Side-chain substitutions in a minibinder against a Streptomyces DNA-binding protein

The surface covered by the binder lay across the strands of a Streptomyces DNA-binding protein, the loops beside them and one face of a helix. It mixed nonpolar residues, including proline, phenylalanine, leucine and valine, with charged arginine and glutamate side chains.

Target sequence, possibly a single domain of the protein: MTNSDASAHVGVTEIGEMLGVSRQRANVLVARRDFPPFLARTKAGRVWERAVVEEWEKGWDRTNVGGRPPRSAPQQ

Starting minibinder, 76 residues: QEEEEEASLEFDSPANFARFIRYLIRLIRRAARRGGSGATRREIRQLRRTIRRIIRNFRRWLRREAVAAGLMPPPQ

Predicted complex (target, then binder):
């Protein structure tokens, strides 16, 4: 927490922190068809690129957070 | 550090890597269509840095696989 650098790679736990949701909720989100593909694995599990998740977050509709994925395209 | 973490990445499959790269390219194209605002240019630079880093990591992983298969000598 004391360093100024955020990790470039994030696992499900970090994604939950970034999005302000529980780990359980984050697990649902990462399974969605529209969620970015993961990059690689480490000993701790799947990792994504932070910048990619941040871009996905810009279009994420928080009003549909009941564990169901939102539609894959923007609402028209 | 970030580079040491990147050296320890285990890529899941060539298909997943291709999917991830295609996703990133789509993000860059989408950002470029939005125009040249300062925030958009920062976003595009960040995504390009991410691609370069990921290609470097994938090449490192490929070298590891080639060494393990006896196709290349081990690095020093």
């Amino acid at each position: 927490m004391t360093n100024s650098d955020a990790s470039a790679h994030v696992g499900v736990t970090e994604i939950g922190e970034m999005l302000g949701v529980s780990r359980q909720r984050a697990n649902v989100l990462v399974a969605r068809r529209d969620f970015p593909p993961f990059l690689a694995r480490t000993k701790a599990g799947r990792v994504w690129e932070r910048a990619v998740v941040e871009e996905w977050e810009k279009g994420w509709d928080r009003t549909n957070v009941g564990g169901r994925p939102p539609r894959s395209a923007p609402q028209q | 550090q970030e580079e040491e973490e990147e050296a320890s990445l285990e890529f899941d499959s060539p298909a997943n890597f291709a999917r991830f790269i295609r996703y990133l390219i789509r993000l860059i194209r989408r950002a470029a269509r939005r125009g040249g605002s300062g925030a958009t240019r920062r976003e595009i630079r960040q995504l390009r840095r991410t691609i370069r880093r990921i290609i470097r990591n994938f090449r490192r992983w490929l070298r590891r696989e080639a060494v393990a298969a006896g196709l290349m000598p081990p690095p020093q």

All structures and changes in binding described here were computed, and none was checked by experiment.

In the starting model, a binder loop spanning Leu9 to Asp12 ran alongside target residues Phe38 to Arg41. The binder's second helix covered the target's Pro36 to Leu39 and reached Val52 and Glu55, while its third helix faced the target's Leu39, Glu49, Glu55 and Lys58. Each variant carried one substitution in the binder and was compared with the parent sequence, meaning the best design up to that point.

1. The p.Glu43Leu variant came out ahead in the prediction. Glu43, in the binder's third helix, had formed a salt bridge with target Lys58 but also sat near the like charge of target Glu55. Leucine gave up the salt bridge and rested against Glu55. Relief from charge repulsion, together with the new packing, probably outweighed the lost ion pair. This variant became the parent sequence.

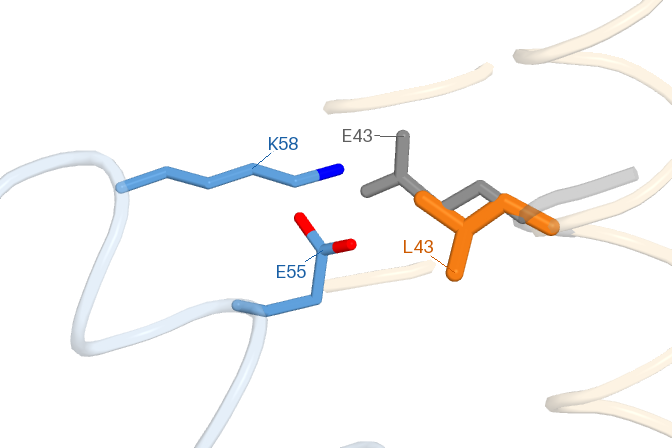
Close-up of p.Glu43Leu, with the old side chain in gray, the new one in orange, and target Glu55 and Lys58 in blue. The close-ups each come from a single predicted structure, whose polar contacts are dashed; the text follows the consensus of the predictions, so the two can differ.

2. Predicted binding was essentially unchanged by p.Asp12Glu. Aspartate in this binder loop position lay against target Phe38 and formed a salt bridge with target Arg41, and glutamate did the same. The site apparently had room for an extra methylene group behind the negative charge. The parent sequence kept Asp12.

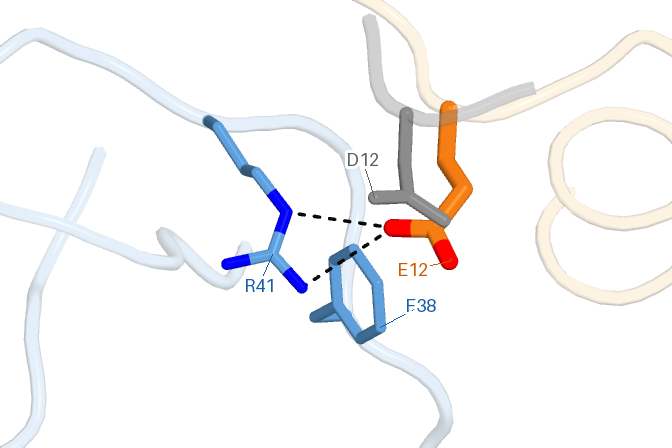
The p.Asp12Glu substitution beside target Phe38 and Arg41.

3. With p.Leu9Gln, the design fell far behind in the prediction. Leu9 of the binder loop had nestled against target His9 and Ala40. The glutamine variant could not be placed reliably on the target, so its contacts could not be read. One plausible inference is that a polar amide was a poor replacement for a hydrophobic group that helped seat the loop. Leu9 was retained.

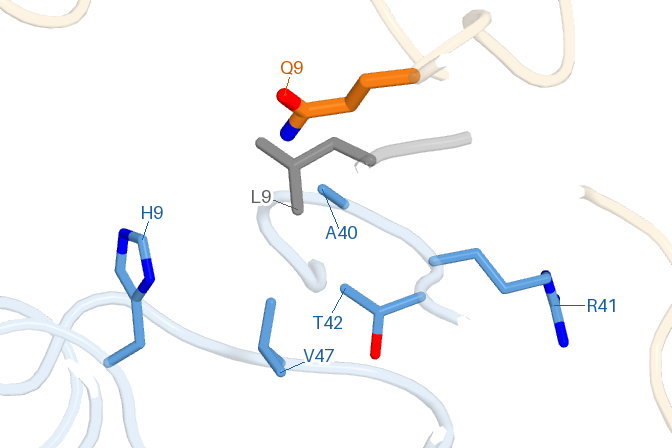
The p.Leu9Gln substitution with target His9, Ala40, Arg41, Thr42 and Val47.

4. The p.Glu10Asp variant came out about level with the parent sequence in the prediction. This binder loop residue made a backbone-to-backbone hydrogen bond with target Arg41 both before and after the change, and binder Asn16 gained packing against target Phe38. A main-chain bond does not use the side chain directly, which may explain why shortening it mattered little. The substitution was not carried forward.

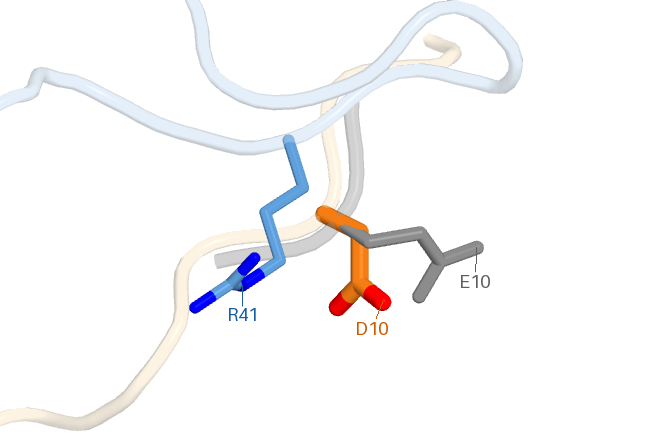
View of p.Glu10Asp next to target Arg41.

5. The substitution p.Phe11Met was predicted to diminish binding. The ring of Phe11, in the binder loop, had lain against target Leu39 and Ala40, whereas methionine found no stable contact. Binder Thr50, Arg53 and Ile54 also lost their interactions with target Glu49, although binder Asn16 gained packing with target Phe38. A flexible hydrophobic chain seemed unable to stand in for the broad, rigid ring, and Phe11 stayed.

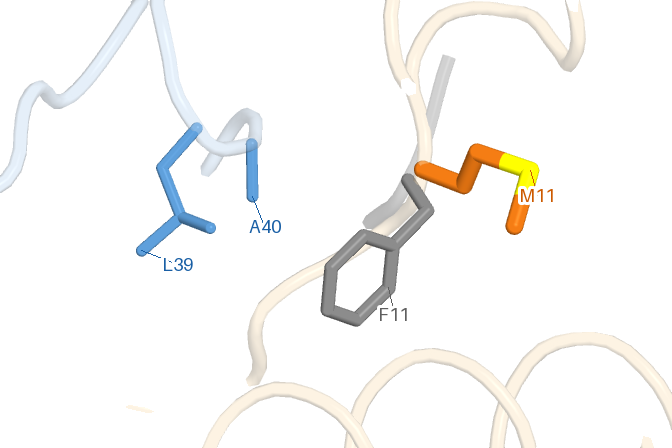
The p.Phe11Met substitution beside target Leu39 and Ala40.

6. The substitution p.Ile54Ser was predicted to boost binding. Ile54, in the binder's third helix, had pressed against target Leu39 and Glu49, which the smaller serine only grazed. Binder Asn16 gained packing with target Phe38, while binder Phe20 lost contact with target Pro37 and Phe38. These contacts did not readily explain the gain, though a small polar residue may have eased crowding near the target's glutamate. Ser54 joined Leu43 in the parent sequence.

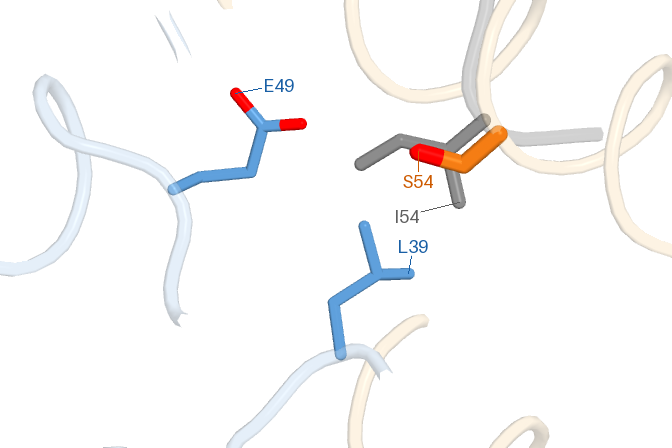
Close-up of p.Ile54Ser with target Leu39 and Glu49.

7. In the prediction, p.Phe11Ile came out behind. Isoleucine did not maintain the contacts that this binder loop position had made with target Leu39 and Ala40. Elsewhere, binder Phe20 exchanged contact with target Glu49 for contact with Pro37, binder Leu24 left target Val52, and binder Thr50 gained a hydrogen bond to Glu49. As with methionine, hydrophobicity without the ring's shape appeared insufficient. The variant was set aside.

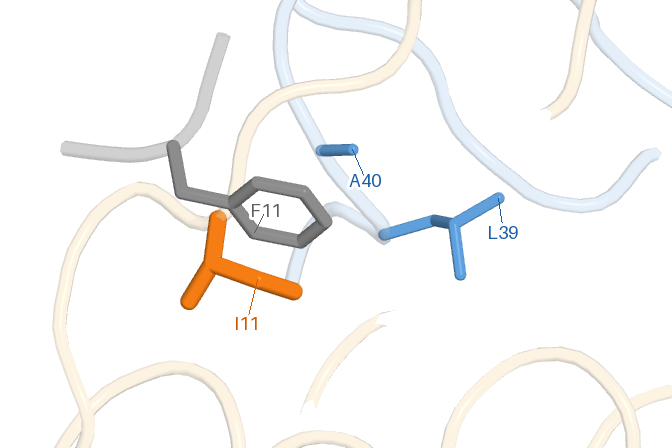
View of p.Phe11Ile with target Leu39 and Ala40.

8. The p.Phe11Pro variant also came out behind in the prediction. Proline only brushed target Leu39 and no longer reached Ala40. Binder Phe20 again traded target Glu49 for Pro37, and binder Thr50 hydrogen-bonded to Glu49. Proline's constrained backbone may have disturbed the loop, but loss of the aromatic surface was the simpler explanation, since it also fitted methionine and isoleucine. Phenylalanine remained in place.

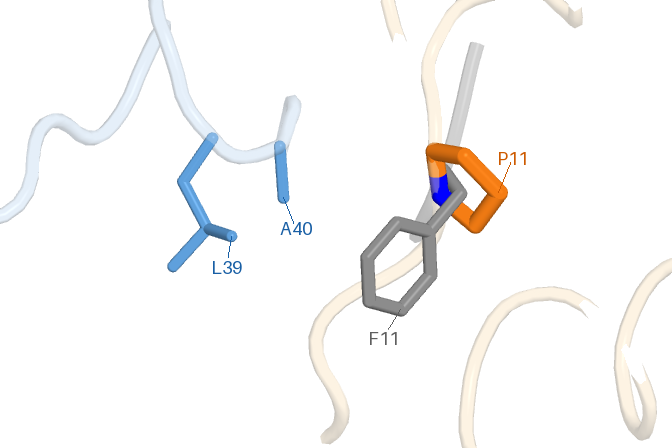
The p.Phe11Pro substitution near target Leu39 and Ala40.

9. Binding was predicted to diminish with p.Leu27Gly. From the binder's second helix, Leu27 had reached Val52 and Glu55 on the target helix. Glycine made no lasting contact, and binder Asn16 lost its packing against target Phe38. Glycine both removes nonpolar surface and tends to destabilize helices, so either effect could have contributed. The parent sequence kept Leu27.

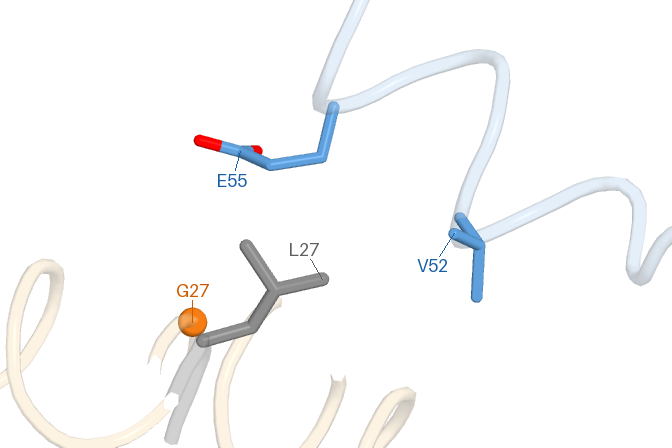
Close-up of p.Leu27Gly with target Val52 and Glu55.

10. The prediction placed p.Phe20Tyr behind the parent sequence. Phe20, in the binder's second helix, had contacted target Leu39 and Glu49, and tyrosine kept only the contact with Leu39. The two side chains differ by a hydroxyl group, which may have lacked room or a hydrogen-bonding partner in this part of the interface. The substitution was dropped.

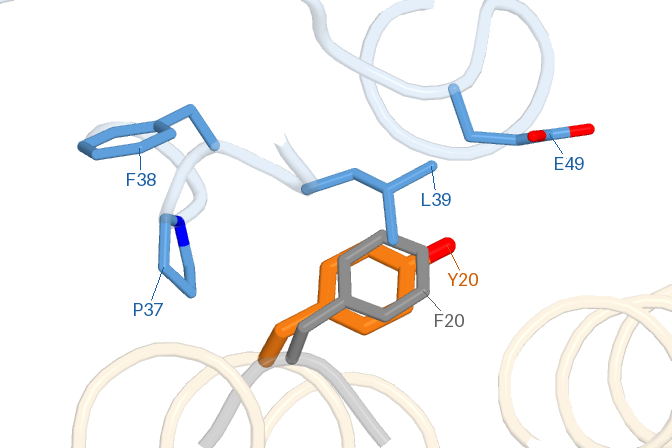
The p.Phe20Tyr substitution among target Pro37, Phe38, Leu39 and Glu49.

11. At the same position, p.Phe20Leu left predicted binding about the same. Leucine stayed against target Leu39 and touched Pro37 in place of Glu49, while binder Gln46 gained a hydrogen bond to that glutamate. An aromatic ring therefore seemed dispensable here. However, binder Leu24 lost contact with target Val52, and binder Phe11 with target Leu39 and Ala40. Given the earlier results at position 11, the contacts did not explain why this cost so little. Phe20 was kept.

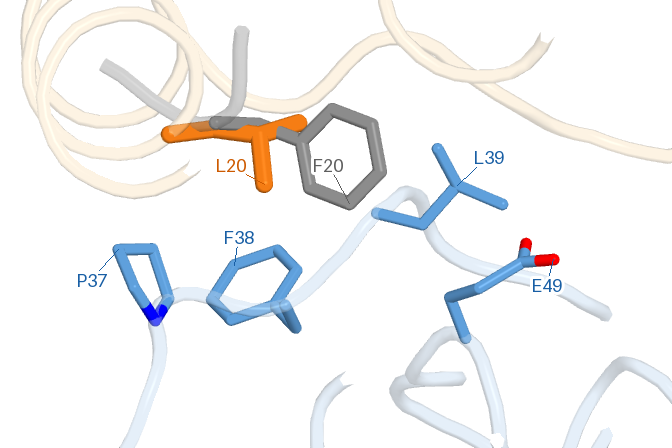
The p.Phe20Leu substitution among target Pro37, Phe38, Leu39 and Glu49.

12. With p.Thr50Ile, the design came out ahead in the prediction. Threonine at this position in the binder's third helix lay against target Glu49, as did isoleucine, so the contacts alone did not account for the difference. Isoleucine is larger, less polar and more favorable in a helix, and it may have covered the glutamate's methylene groups better or steadied the binder. Ile50 was carried forward with Leu43 and Ser54.

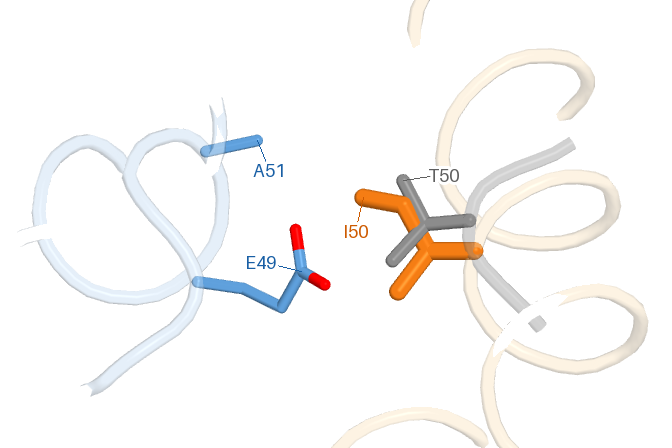
View of p.Thr50Ile with target Glu49 and Ala51.

13. The substitution p.Asn57Tyr made no clear difference to predicted binding. Asn57, in the binder's third helix, had no persistent contact with the target, and tyrosine just skimmed target His9. Binder Glu6 lost its contact with that histidine, while binder Phe20 gained one with target Pro37. A large ring making such a glancing approach seemed to add little, and it was not adopted.

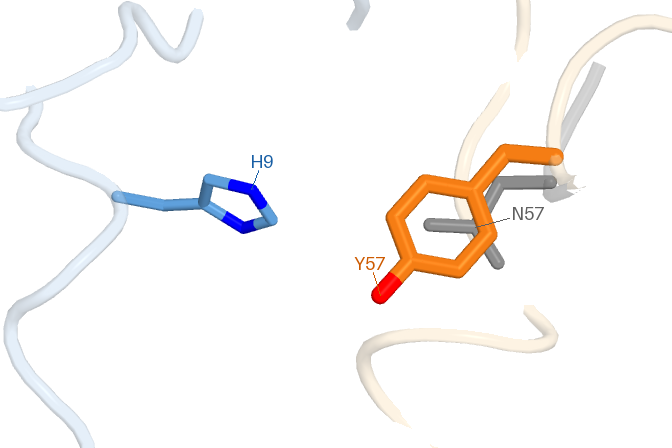
The p.Asn57Tyr substitution near target His9.

14. Repeated in the parent sequence that now carried Ser54 and Ile50, p.Asp12Glu again came out level in the prediction. Either acidic residue in the binder loop touched target Phe38 and paired with target Arg41. Tolerance of the longer side chain thus held after the changes in the third helix. Asp12 stayed.

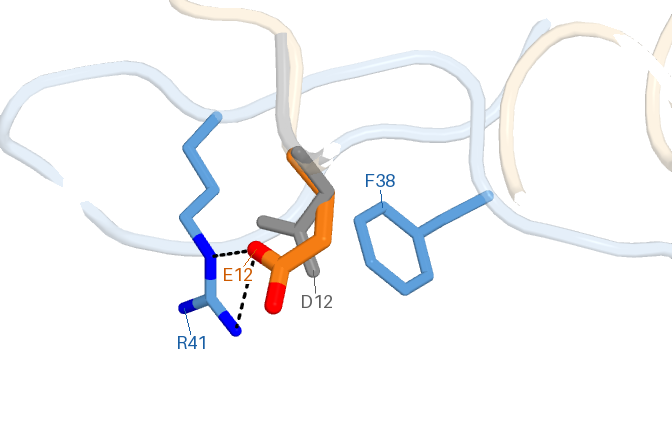
Close-up of p.Asp12Glu with target Phe38 and Arg41.

15. Predicted binding held steady with p.Asn16Val. Asn16, in the binder's second helix, had both leaned against target Phe38 and hydrogen-bonded to its backbone. Valine preserved only the packing, and binder Glu6 lost contact with target His9. An interface hydrogen bond often replaces one made with water, so its net value here may have been small. The parent sequence retained Asn16.

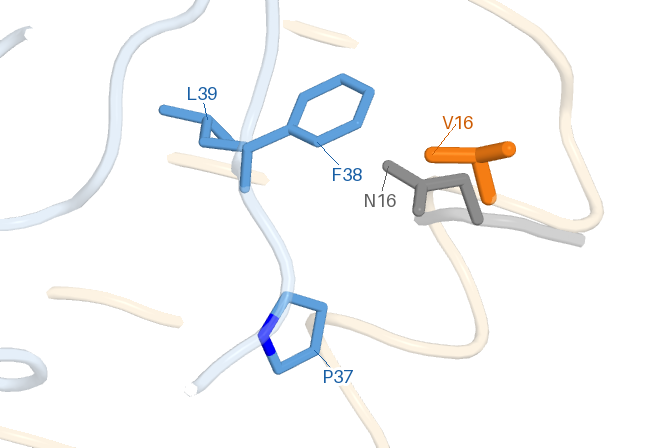
The p.Asn16Val substitution beside target Pro37, Phe38 and Leu39.

16. The p.Gln1Ser variant came out neither ahead nor behind in the prediction. At the binder's amino terminus, neither glutamine nor serine engaged the target consistently, which fitted the neutral result. The contact between binder Glu6 and target His9 again disappeared without evident cost. Gln1 was left in place.

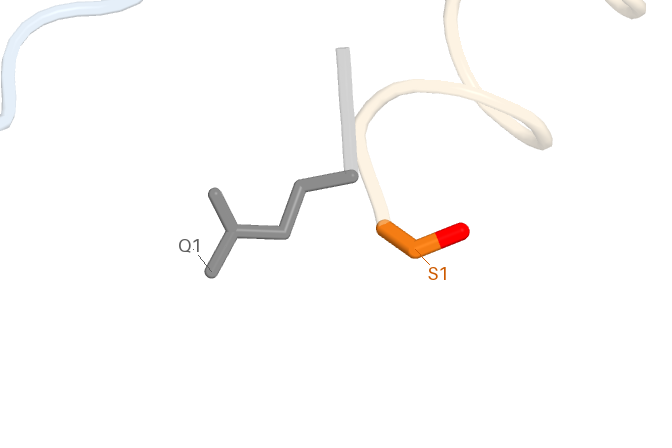
Close-up of p.Gln1Ser, with no target residue near enough to be drawn.

17. The substitution p.Arg53Thr was predicted to leave binding much as it was. Arg53, in the binder's third helix, had formed a salt bridge with target Glu49, whereas threonine had no regular partner on the target. Binder Glu6 also parted from target His9. Charged groups give up favorable hydration when they pair, which may be why this bridge was dispensable. The substitution was not kept.

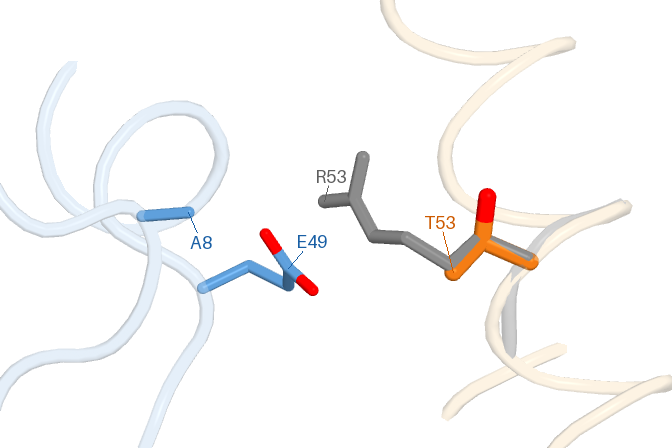
View of p.Arg53Thr with target Ala8 and Glu49.

18. The prediction put p.Arg19Val about even with the parent sequence. Arg19, in the binder's second helix, rested against target Pro37, and valine took over that contact. The proline presumably needed only some hydrocarbon surface, which either the arginine's stem or the valine could supply. Arg19 remained.

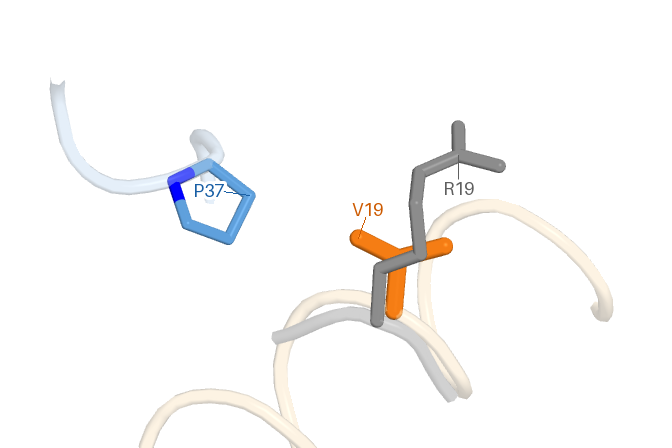
The p.Arg19Val substitution next to target Pro37.

The best design overall was p.Glu43Leu/p.Thr50Ile/p.Ile54Ser. It came out far ahead of the starting design in the prediction, and its interface was modelled with confidence.

Final sequence: QEEEEEASLEFDSPANFARFIRYLIRLIRRAARRGGSGATRRLIRQLRRIIRRSIRNFRRWLRREAVAAGLMPPPQ

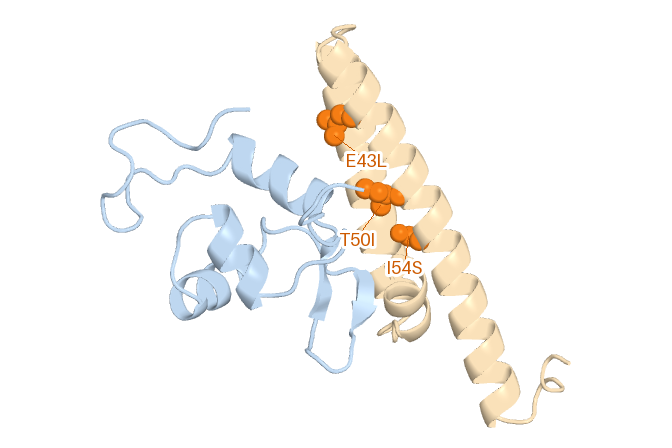
The whole final complex, with the target in pale blue, the binder in pale orange, and the side chains that differ from the start as orange spheres.

Against this target, the predictions favored a binder anchored by hydrophobic residues in its loop and second helix. In the loop, that meant leucine at binder position 9, against target Ala40, and phenylalanine at position 11, over target Leu39 and Ala40. In the second helix, it meant phenylalanine or leucine at position 20, against target Leu39, and leucine at position 27, against the target helix. Aspartate and glutamate served about equally at binder positions 10 and 12, which met target Arg41 through a backbone hydrogen bond and a salt bridge, respectively. Binder Phe17, Tyr23 and Leu24 also lay in the final interface, but they were never varied.

Along the binder's third helix, the predictions favored leucine at position 43 and isoleucine at position 50, facing target Glu55 and Glu49, and a small serine over isoleucine at position 54. The hydrogen bond from binder Asn16 and the salt bridge from binder Arg53 could each be given up, and the substitutions tried at positions 1, 19 and 57 were neutral. The predictions disfavored a negative charge on the binder beside target Glu55, methionine, isoleucine or proline in place of the ring at position 11, tyrosine at position 20, glycine at position 27 and, most strongly, polar glutamine at position 9.